# Editing a minibinder against a DUF433 domain-containing protein

The target is a DUF433 domain-containing protein from the Bacteroidota/Chlorobiota group.

Target sequence: METSTEYKYIVKRADNKEPIIQGSRISVRDIIEQWKLGMSPEEIPNAFPHITLAQIFEALSYYQDNKDEIESFIEKNRVPERLIGTSLS

Starting binder sequence: SEKEEEFVKLLLRNFSRVMELPGAKSFSKKLAEKVVKEKAEDVLSPKMIEEVLEIIIKKYFEN

The two are predicted to dock like this:
């Protein structure tokens, strides 16, 4: 289900449904990971050129309503990489 | 208008959700002003933007 009326900047990737900032490669997950490291909204754009304060603010709002979804994407990205590098020997 | 009022309700809801985050009390009034203007610039009239900002500032930044 697409709920674009509540979120102006956030869309779902068609392939995996990950929430991203429209017109960019930056996901809500990317922004939340910076926030969890203690980065302020003014500091986060330093890591993501062309991402604005309003877009960061909306990503934080999205996270508050969709924590399980975003946490799932955070965890999924860690597990697949470890599984690829892990040999079942 | 009805569409402007609905957008204002969504914008205020988004602010409420963000302000519940740990550390949100450190957000500045200038940050809120930039965010509201940027999000609403092409949707709300300047008068509506000022009204929304007054609501947000009074609710979250006057303490």
């Amino acid at each position: 289900m697409e709920t674009s009326t509540e979120y102006k900047y956030i869309v779902k990737r068609a392939d995996n449904k990950e929430p991203i900032i429209q017109g960019s490669r930056i996901s809500v997950r990317d922004i939340i990971e910076q926030w969890k490291l203690g980065m302020s909204p003014e500091e986060i754009p330093n890591a993501f050129p062309h991402i604005t304060l309003a877009q960061i603010f909306e990503a934080l709002s999205y996270y508050q309503d969709n924590k399980d979804e975003i946490e799932s994407f955070i965890e999924k990205n860690r597990v697949p990489e470890r599984l690829i590098g892990t040999s079942l020997s | 208008s009805e569409k402007e009022e609905e957008f204002v309700k969504l914008l205020l809801r988004n602010f409420s959700r963000v302000m519940e985050l740990p550390g949100a009390k450190s957000f500045s009034k200038k940050l809120a002003e930039k965010v509201v203007k940027e999000k609403a610039e092409d949707v709300l009239s300047p008068k509506m933007i000022e009204e929304v900002l007054e609501i947000i500032i009074k609710k979250y930044f006057e303490n």

All structures and outcomes here are computed predictions, not laboratory measurements.

1. In the binder's second helix, L31 rests against target P41 and L53. Does L31M weaken the interaction with the target? No, the predicted interaction tightens, and this variant becomes the running best. Methionine keeps those neighbors and also reaches target E42, while elsewhere the backbone of binder P22 gains a hydrogen bond to target W35. The longer, more flexible side chain probably fits this mostly nonpolar patch better.

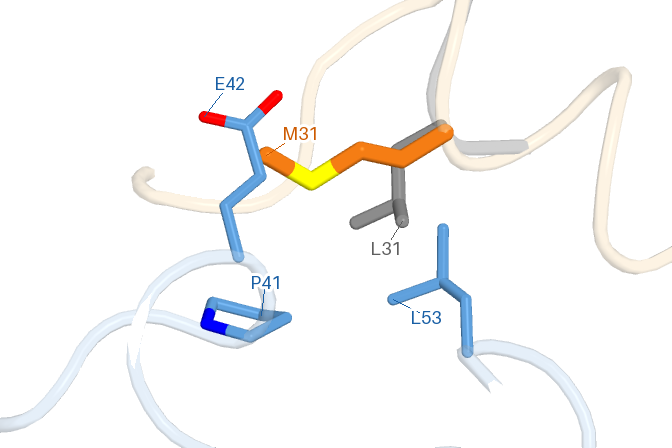
L31M beside target P41, E42 and L53, with the old side chain in gray, the new one in orange and target residues in blue. Each close-up shows one of several predicted models, with close polar atoms joined by dashes; a bond that most other predictions lack is treated as absent in the text.

2. Binder E20, in the first helix, only grazes target Q64. What's the predicted effect of E20N on binding? Negative. Asparagine is just as marginal a neighbor of Q64, but other contacts shift, and the salt bridge from binder R13 to target D65 is among the losses. The contacts at position 20 itself do not explain the result.

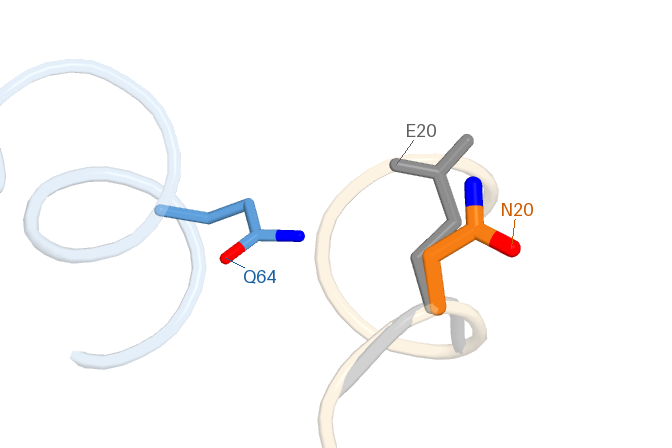
E20N shown with target Q64.

3. S26 sits in a binder loop, against target S40. Where does the S26W variant land relative to the running best? Below it, in the prediction. Tryptophan touches target S40 and P41, but binder F27 loses target W35 and P41, and binder P22 loses its hydrogen bond. The rigid ring may win its place by displacing the rest of the loop.

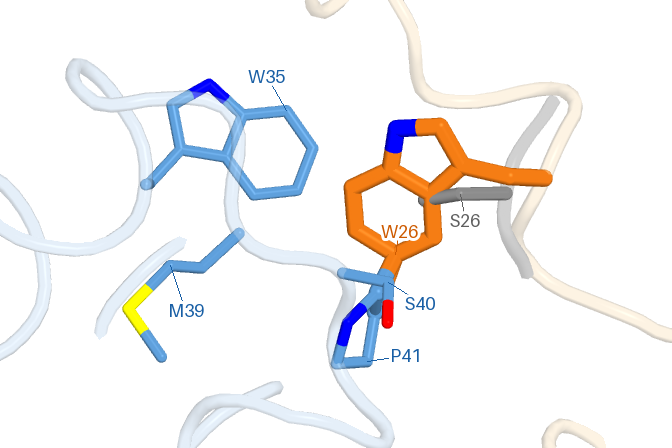
S26W with target W35, M39, S40 and P41.

4. V35, in the binder's second helix, nestles among target L53, A54 and F57. Does V35L give better affinity than the running best has? No, poorer predicted affinity. Leucine meets the same residues, but binder E38 lets go of target T52, and the backbone of binder K39 loses its hydrogen bond to target K8. The extra carbon plausibly props this part of the helix away from the target.

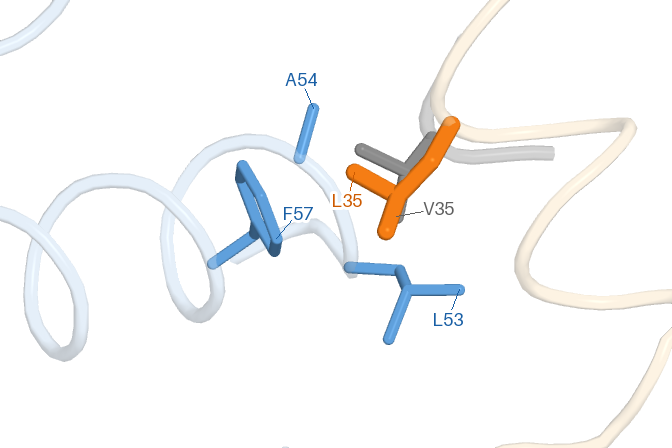
V35L with target L53, A54 and F57.

5. In the binder's first helix, F15 touches target F57, and V18 touches target F57, L60 and S61. In the second, E38 hydrogen-bonds to target T52 and lies against A54. Are F15W, V18M and E38L together harmful or helpful to the complex? Very harmful, by prediction. The variant cannot be placed reliably on the target, so its contacts are unknown. Crowding around F57 or loss of the polar link could contribute, but no single edit can be blamed.

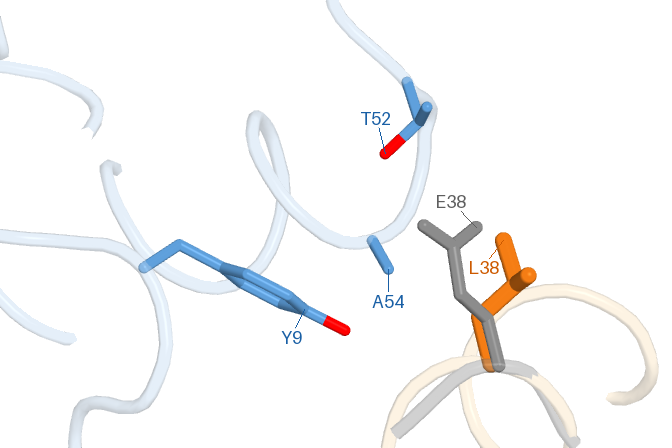
E38L with target Y9, T52 and A54, the variant laid onto the earlier design's pose.

6. F27, in the binder's loop, spans target W35, P41, F57 and L60. Does F27I damage binding to the target? It does; predicted binding suffers. Isoleucine holds on to P41 and F57 but no longer reaches W35 or L60. A compact, branched side chain seems unable to cover the broad hydrophobic surface that the aromatic ring covers.

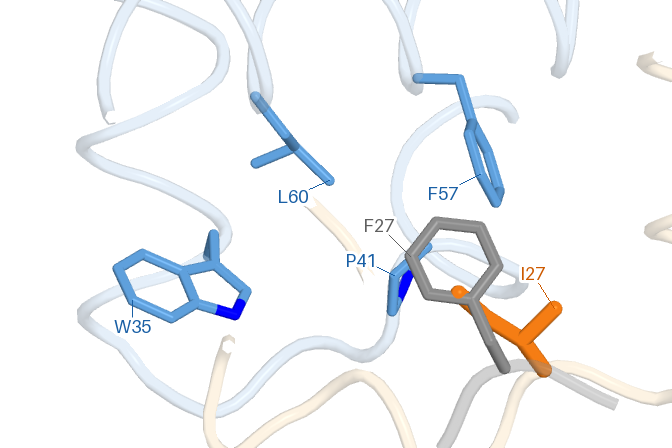
F27I with target W35, P41, F57 and L60.

7. The running best therefore still has F27 across that hydrophobic surface. Does F27M weaken the interaction? Yes, the modelled interaction is weaker. Methionine touches target E42 and F57, giving up W35, P41 and L60, and binder M31 also loses target P41. Together with the previous round, this suggests that the ring's size and flat shape matter, beyond its being nonpolar.

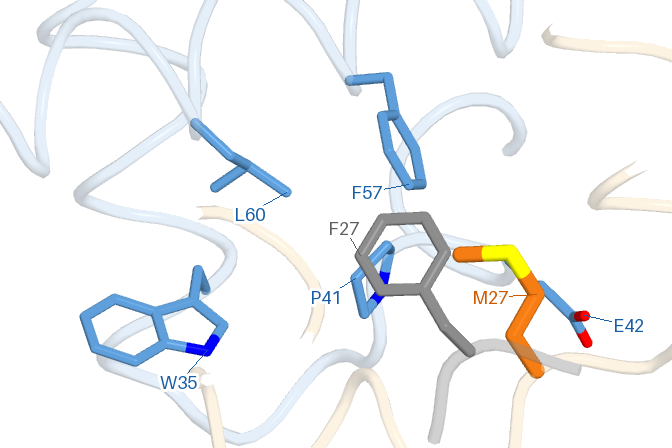
F27M with target W35, P41, E42, F57 and L60.

8. Back in the second helix, binder V35 contacts target L53, A54 and F57. What's the predicted effect of V35A on binding? Strongly negative. Alanine reaches only F57, and binder F27 slips off target W35 and L60. The small side chain probably leaves a gap in the interface. Since leucine also falls short, this site appears to favor something of valine's size.

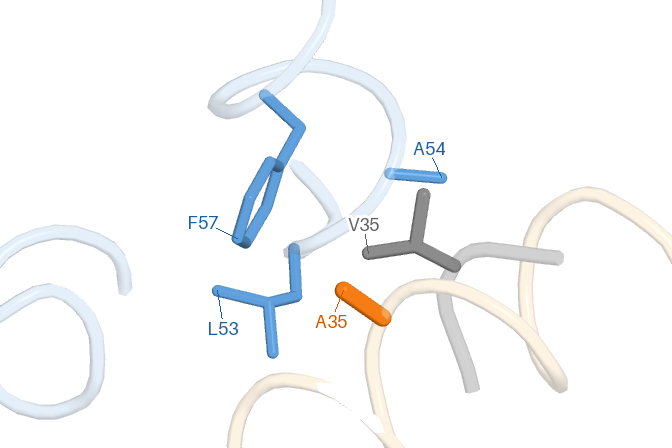
V35A with target L53, A54 and F57.

9. R17, in the binder's first helix, forms a salt bridge with target D65 and lies along target Q64, to which its backbone hydrogen-bonds. Where does the R17I variant land relative to the running best? Far below it, as computed. Isoleucine still touches Q64 but makes neither polar link, and binder L21 loses target Y63 and Q64. A short nonpolar side chain is likely a poor partner for this polar, acidic stretch.

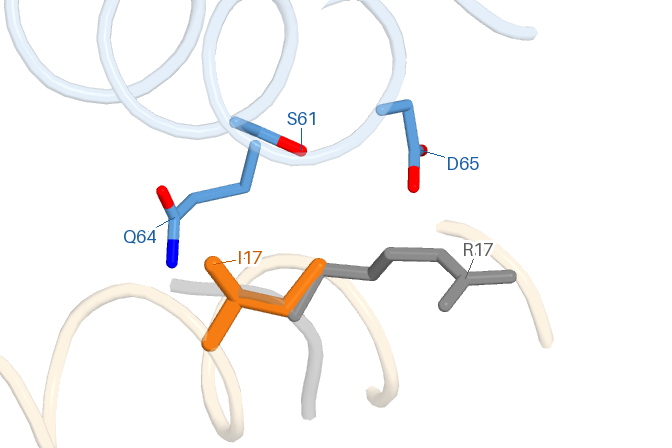
R17I with target S61, Q64 and D65.

10. Binder N14, also in the first helix, fits against target E6, F57 and S61. Does N14W give better affinity than the running best has? No, much poorer predicted affinity. No dependable bound arrangement emerges, so there are no new contacts to interpret. One possibility is that tryptophan is too large for the space that asparagine occupies.

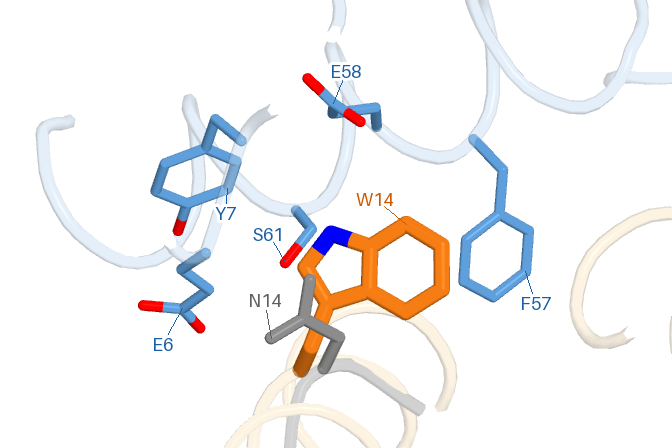
N14W with target E6, Y7, F57, E58 and S61.

11. Binder R17 still makes its polar links to target Q64 and D65. Is R17F harmful or helpful to the complex? Harmful in the prediction, though less so than R17I. Phenylalanine spreads over target S61, Q64 and D65, without the salt bridge or the backbone hydrogen bond. Its wider contact may offer some compensation, but apparently cannot replace a positive charge opposite D65.

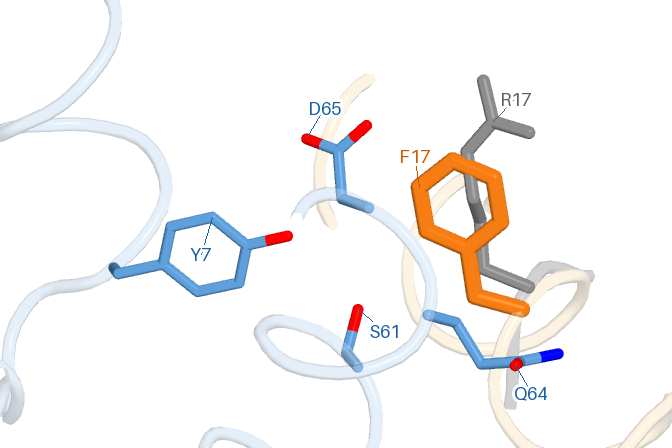
R17F with target Y7, S61, Q64 and D65.

12. Binder F15 touches target F57, binder R17 engages target Q64 and D65, and binder L21, in the loop, sits among target W35, L60, Y63 and Q64. Do F15Y, R17Y and L21V together damage binding? They do; predicted binding suffers badly. The variant's position on the target is too uncertain to read contacts from. Removing arginine's charge may again contribute, but this round does not separate the edits.

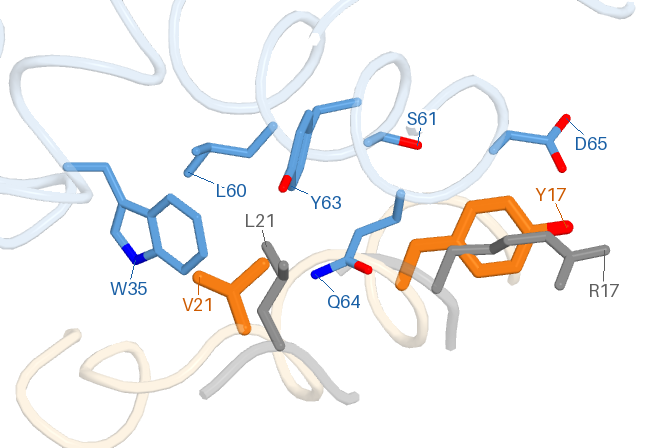
L21V and R17Y with target W35, L60, S61, Y63, Q64 and D65.

13. In the running best, L21 remains against target W35, L60, Y63 and Q64. Does L21A weaken the interaction? Yes, it is predicted to. Alanine retains only W35. The loop's contacts rearrange, with binder A24 and K25 engaging W35 as binder P22 and F27 release it. Those gains seem not to make up for leucine's reach to the target helix.

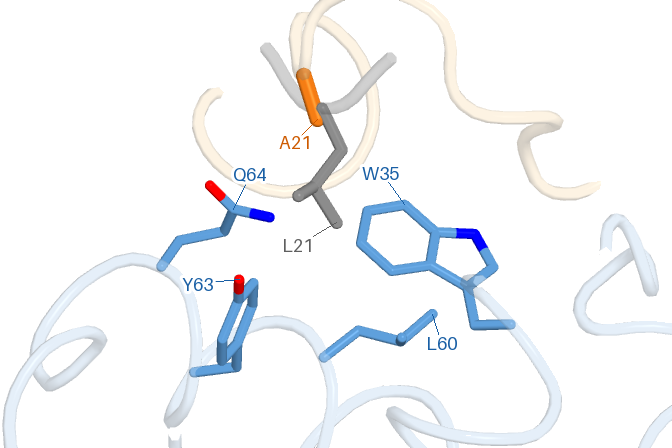
L21A with target W35, L60, Y63 and Q64.

14. Binder S26, in the loop, has target S40 as its only partner. What's the predicted effect of S26R on binding? Positive, and the edit joins L31M in the running best. Arginine hydrogen-bonds to the backbone of target W35 and M39 and lies against W35, G38 and S40. Unlike tryptophan, it has a slender, flexible stem tipped with hydrogen-bond donors, which probably lets it reach backbone carbonyls without dislodging its neighbors.

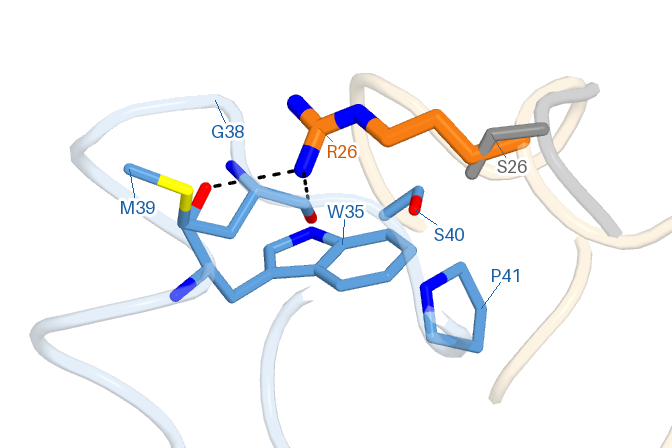
S26R with target W35, G38, M39, S40 and P41.

15. Binder L10, in the first helix, touches target T5 and E6. Binder K39, in the second, touches target Y9 and F57, forms a salt bridge with E58 and hydrogen-bonds through its backbone to K8. Binder E62, near the chain's end, has no consistent partner. Where does a variant with L10N, K39L and E62L land relative to the running best? Above it, by prediction, so all three edits are carried forward. N10 hydrogen-bonds to the backbone of target S4, L39 settles among target K8, Y9, A54, F57 and E58, and L62 still makes no lasting contact. Binder E38 also gains hydrogen bonds to target K8 and Y9. Broader packing and new hydrogen bonds may outweigh the lost salt bridges, from K39 to E58 and from binder R13 to target E6, but the credit cannot be assigned to any one edit.

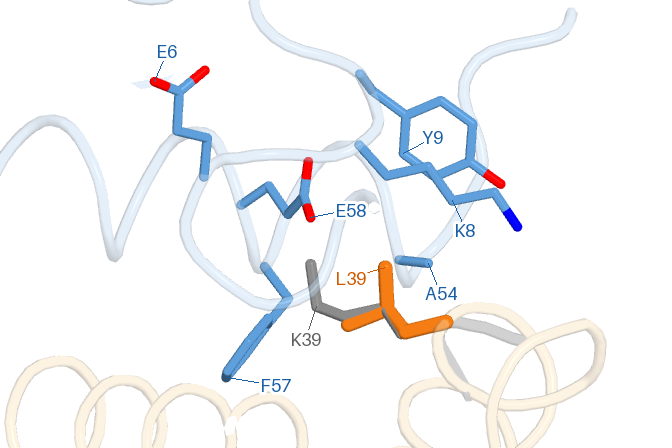
K39L with target E6, K8, Y9, A54, F57 and E58.

16. Binder N10 now bonds to target S4, and G23, in the binder's loop, only brushes target W35. Binder E38 hydrogen-bonds to target K8, Y9 and T52 and touches A54. Do N10T, G23L and E38W give better affinity than the running best has? No, far poorer predicted affinity. T10 touches target E6 instead of S4, L23 stays at the fringe of W35, and W38 rests on T52 and A54 without hydrogen bonds. The missing polar links are a likely cause, although the edits are not tested separately.

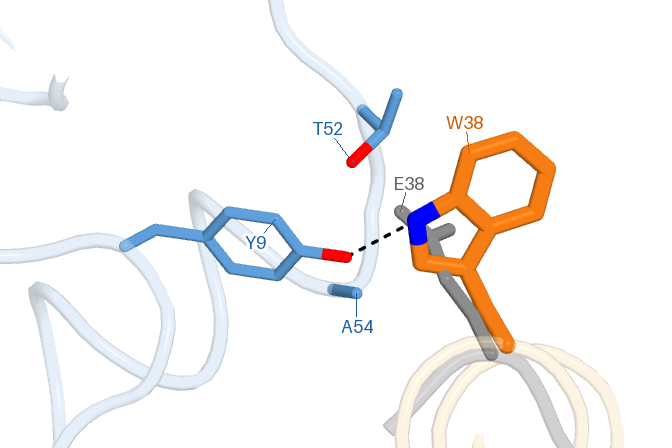
E38W with target Y9, T52 and A54.

The overall best design comes from round 15. It carries L10N, S26R, L31M, K39L and E62L, and it is predicted to bind far better than the start, with a confidently modelled interface.

Final binder sequence: SEKEEEFVKNLLRNFSRVMELPGAKRFSKKMAEKVVKELAEDVLSPKMIEEVLEIIIKKYFLN

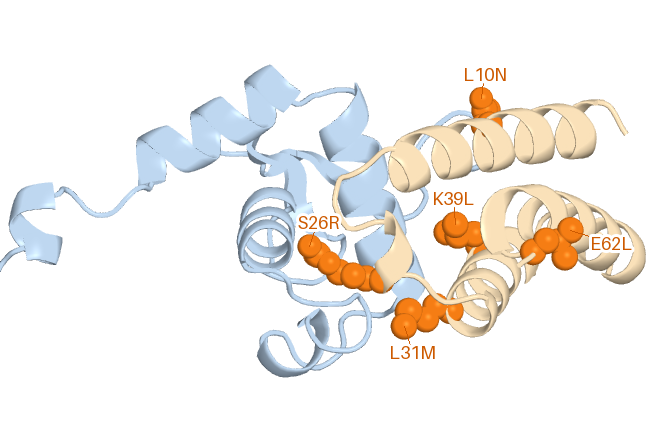
The whole final complex, with the target in pale blue, the binder in pale orange and side chains that differ from the start as orange spheres.

The predictions favor a binder that closely covers the hydrophobic surface formed by target W35, P41, L53, A54, F57 and L60. On the binder, that means leucine's reach at 21, an aromatic ring at 27, a flexible methionine at 31 and a valine-sized side chain at 35. Binder F15, V18 and L39 add to this cover, although those positions are edited only in combination with others.

Around that surface, they favor polar binder residues: a compact asparagine at 14 beside target S61, arginine at 17 opposite target D65, and arginine at 26 reaching the backbone of target W35 and M39. Binder E38, bonding to target Y9 and T52, and binder N10, bonding to target S4, also appear useful, on the weaker evidence of combined edits.

The predictions disfavor shrinking binder L21, enlarging or shrinking V35, trading the F27 ring for a nonaromatic chain, making R17 nonpolar, and placing tryptophan at 14 or 26. They also disfavor E20N, so even a residue that hardly meets the target cannot be assumed free to change.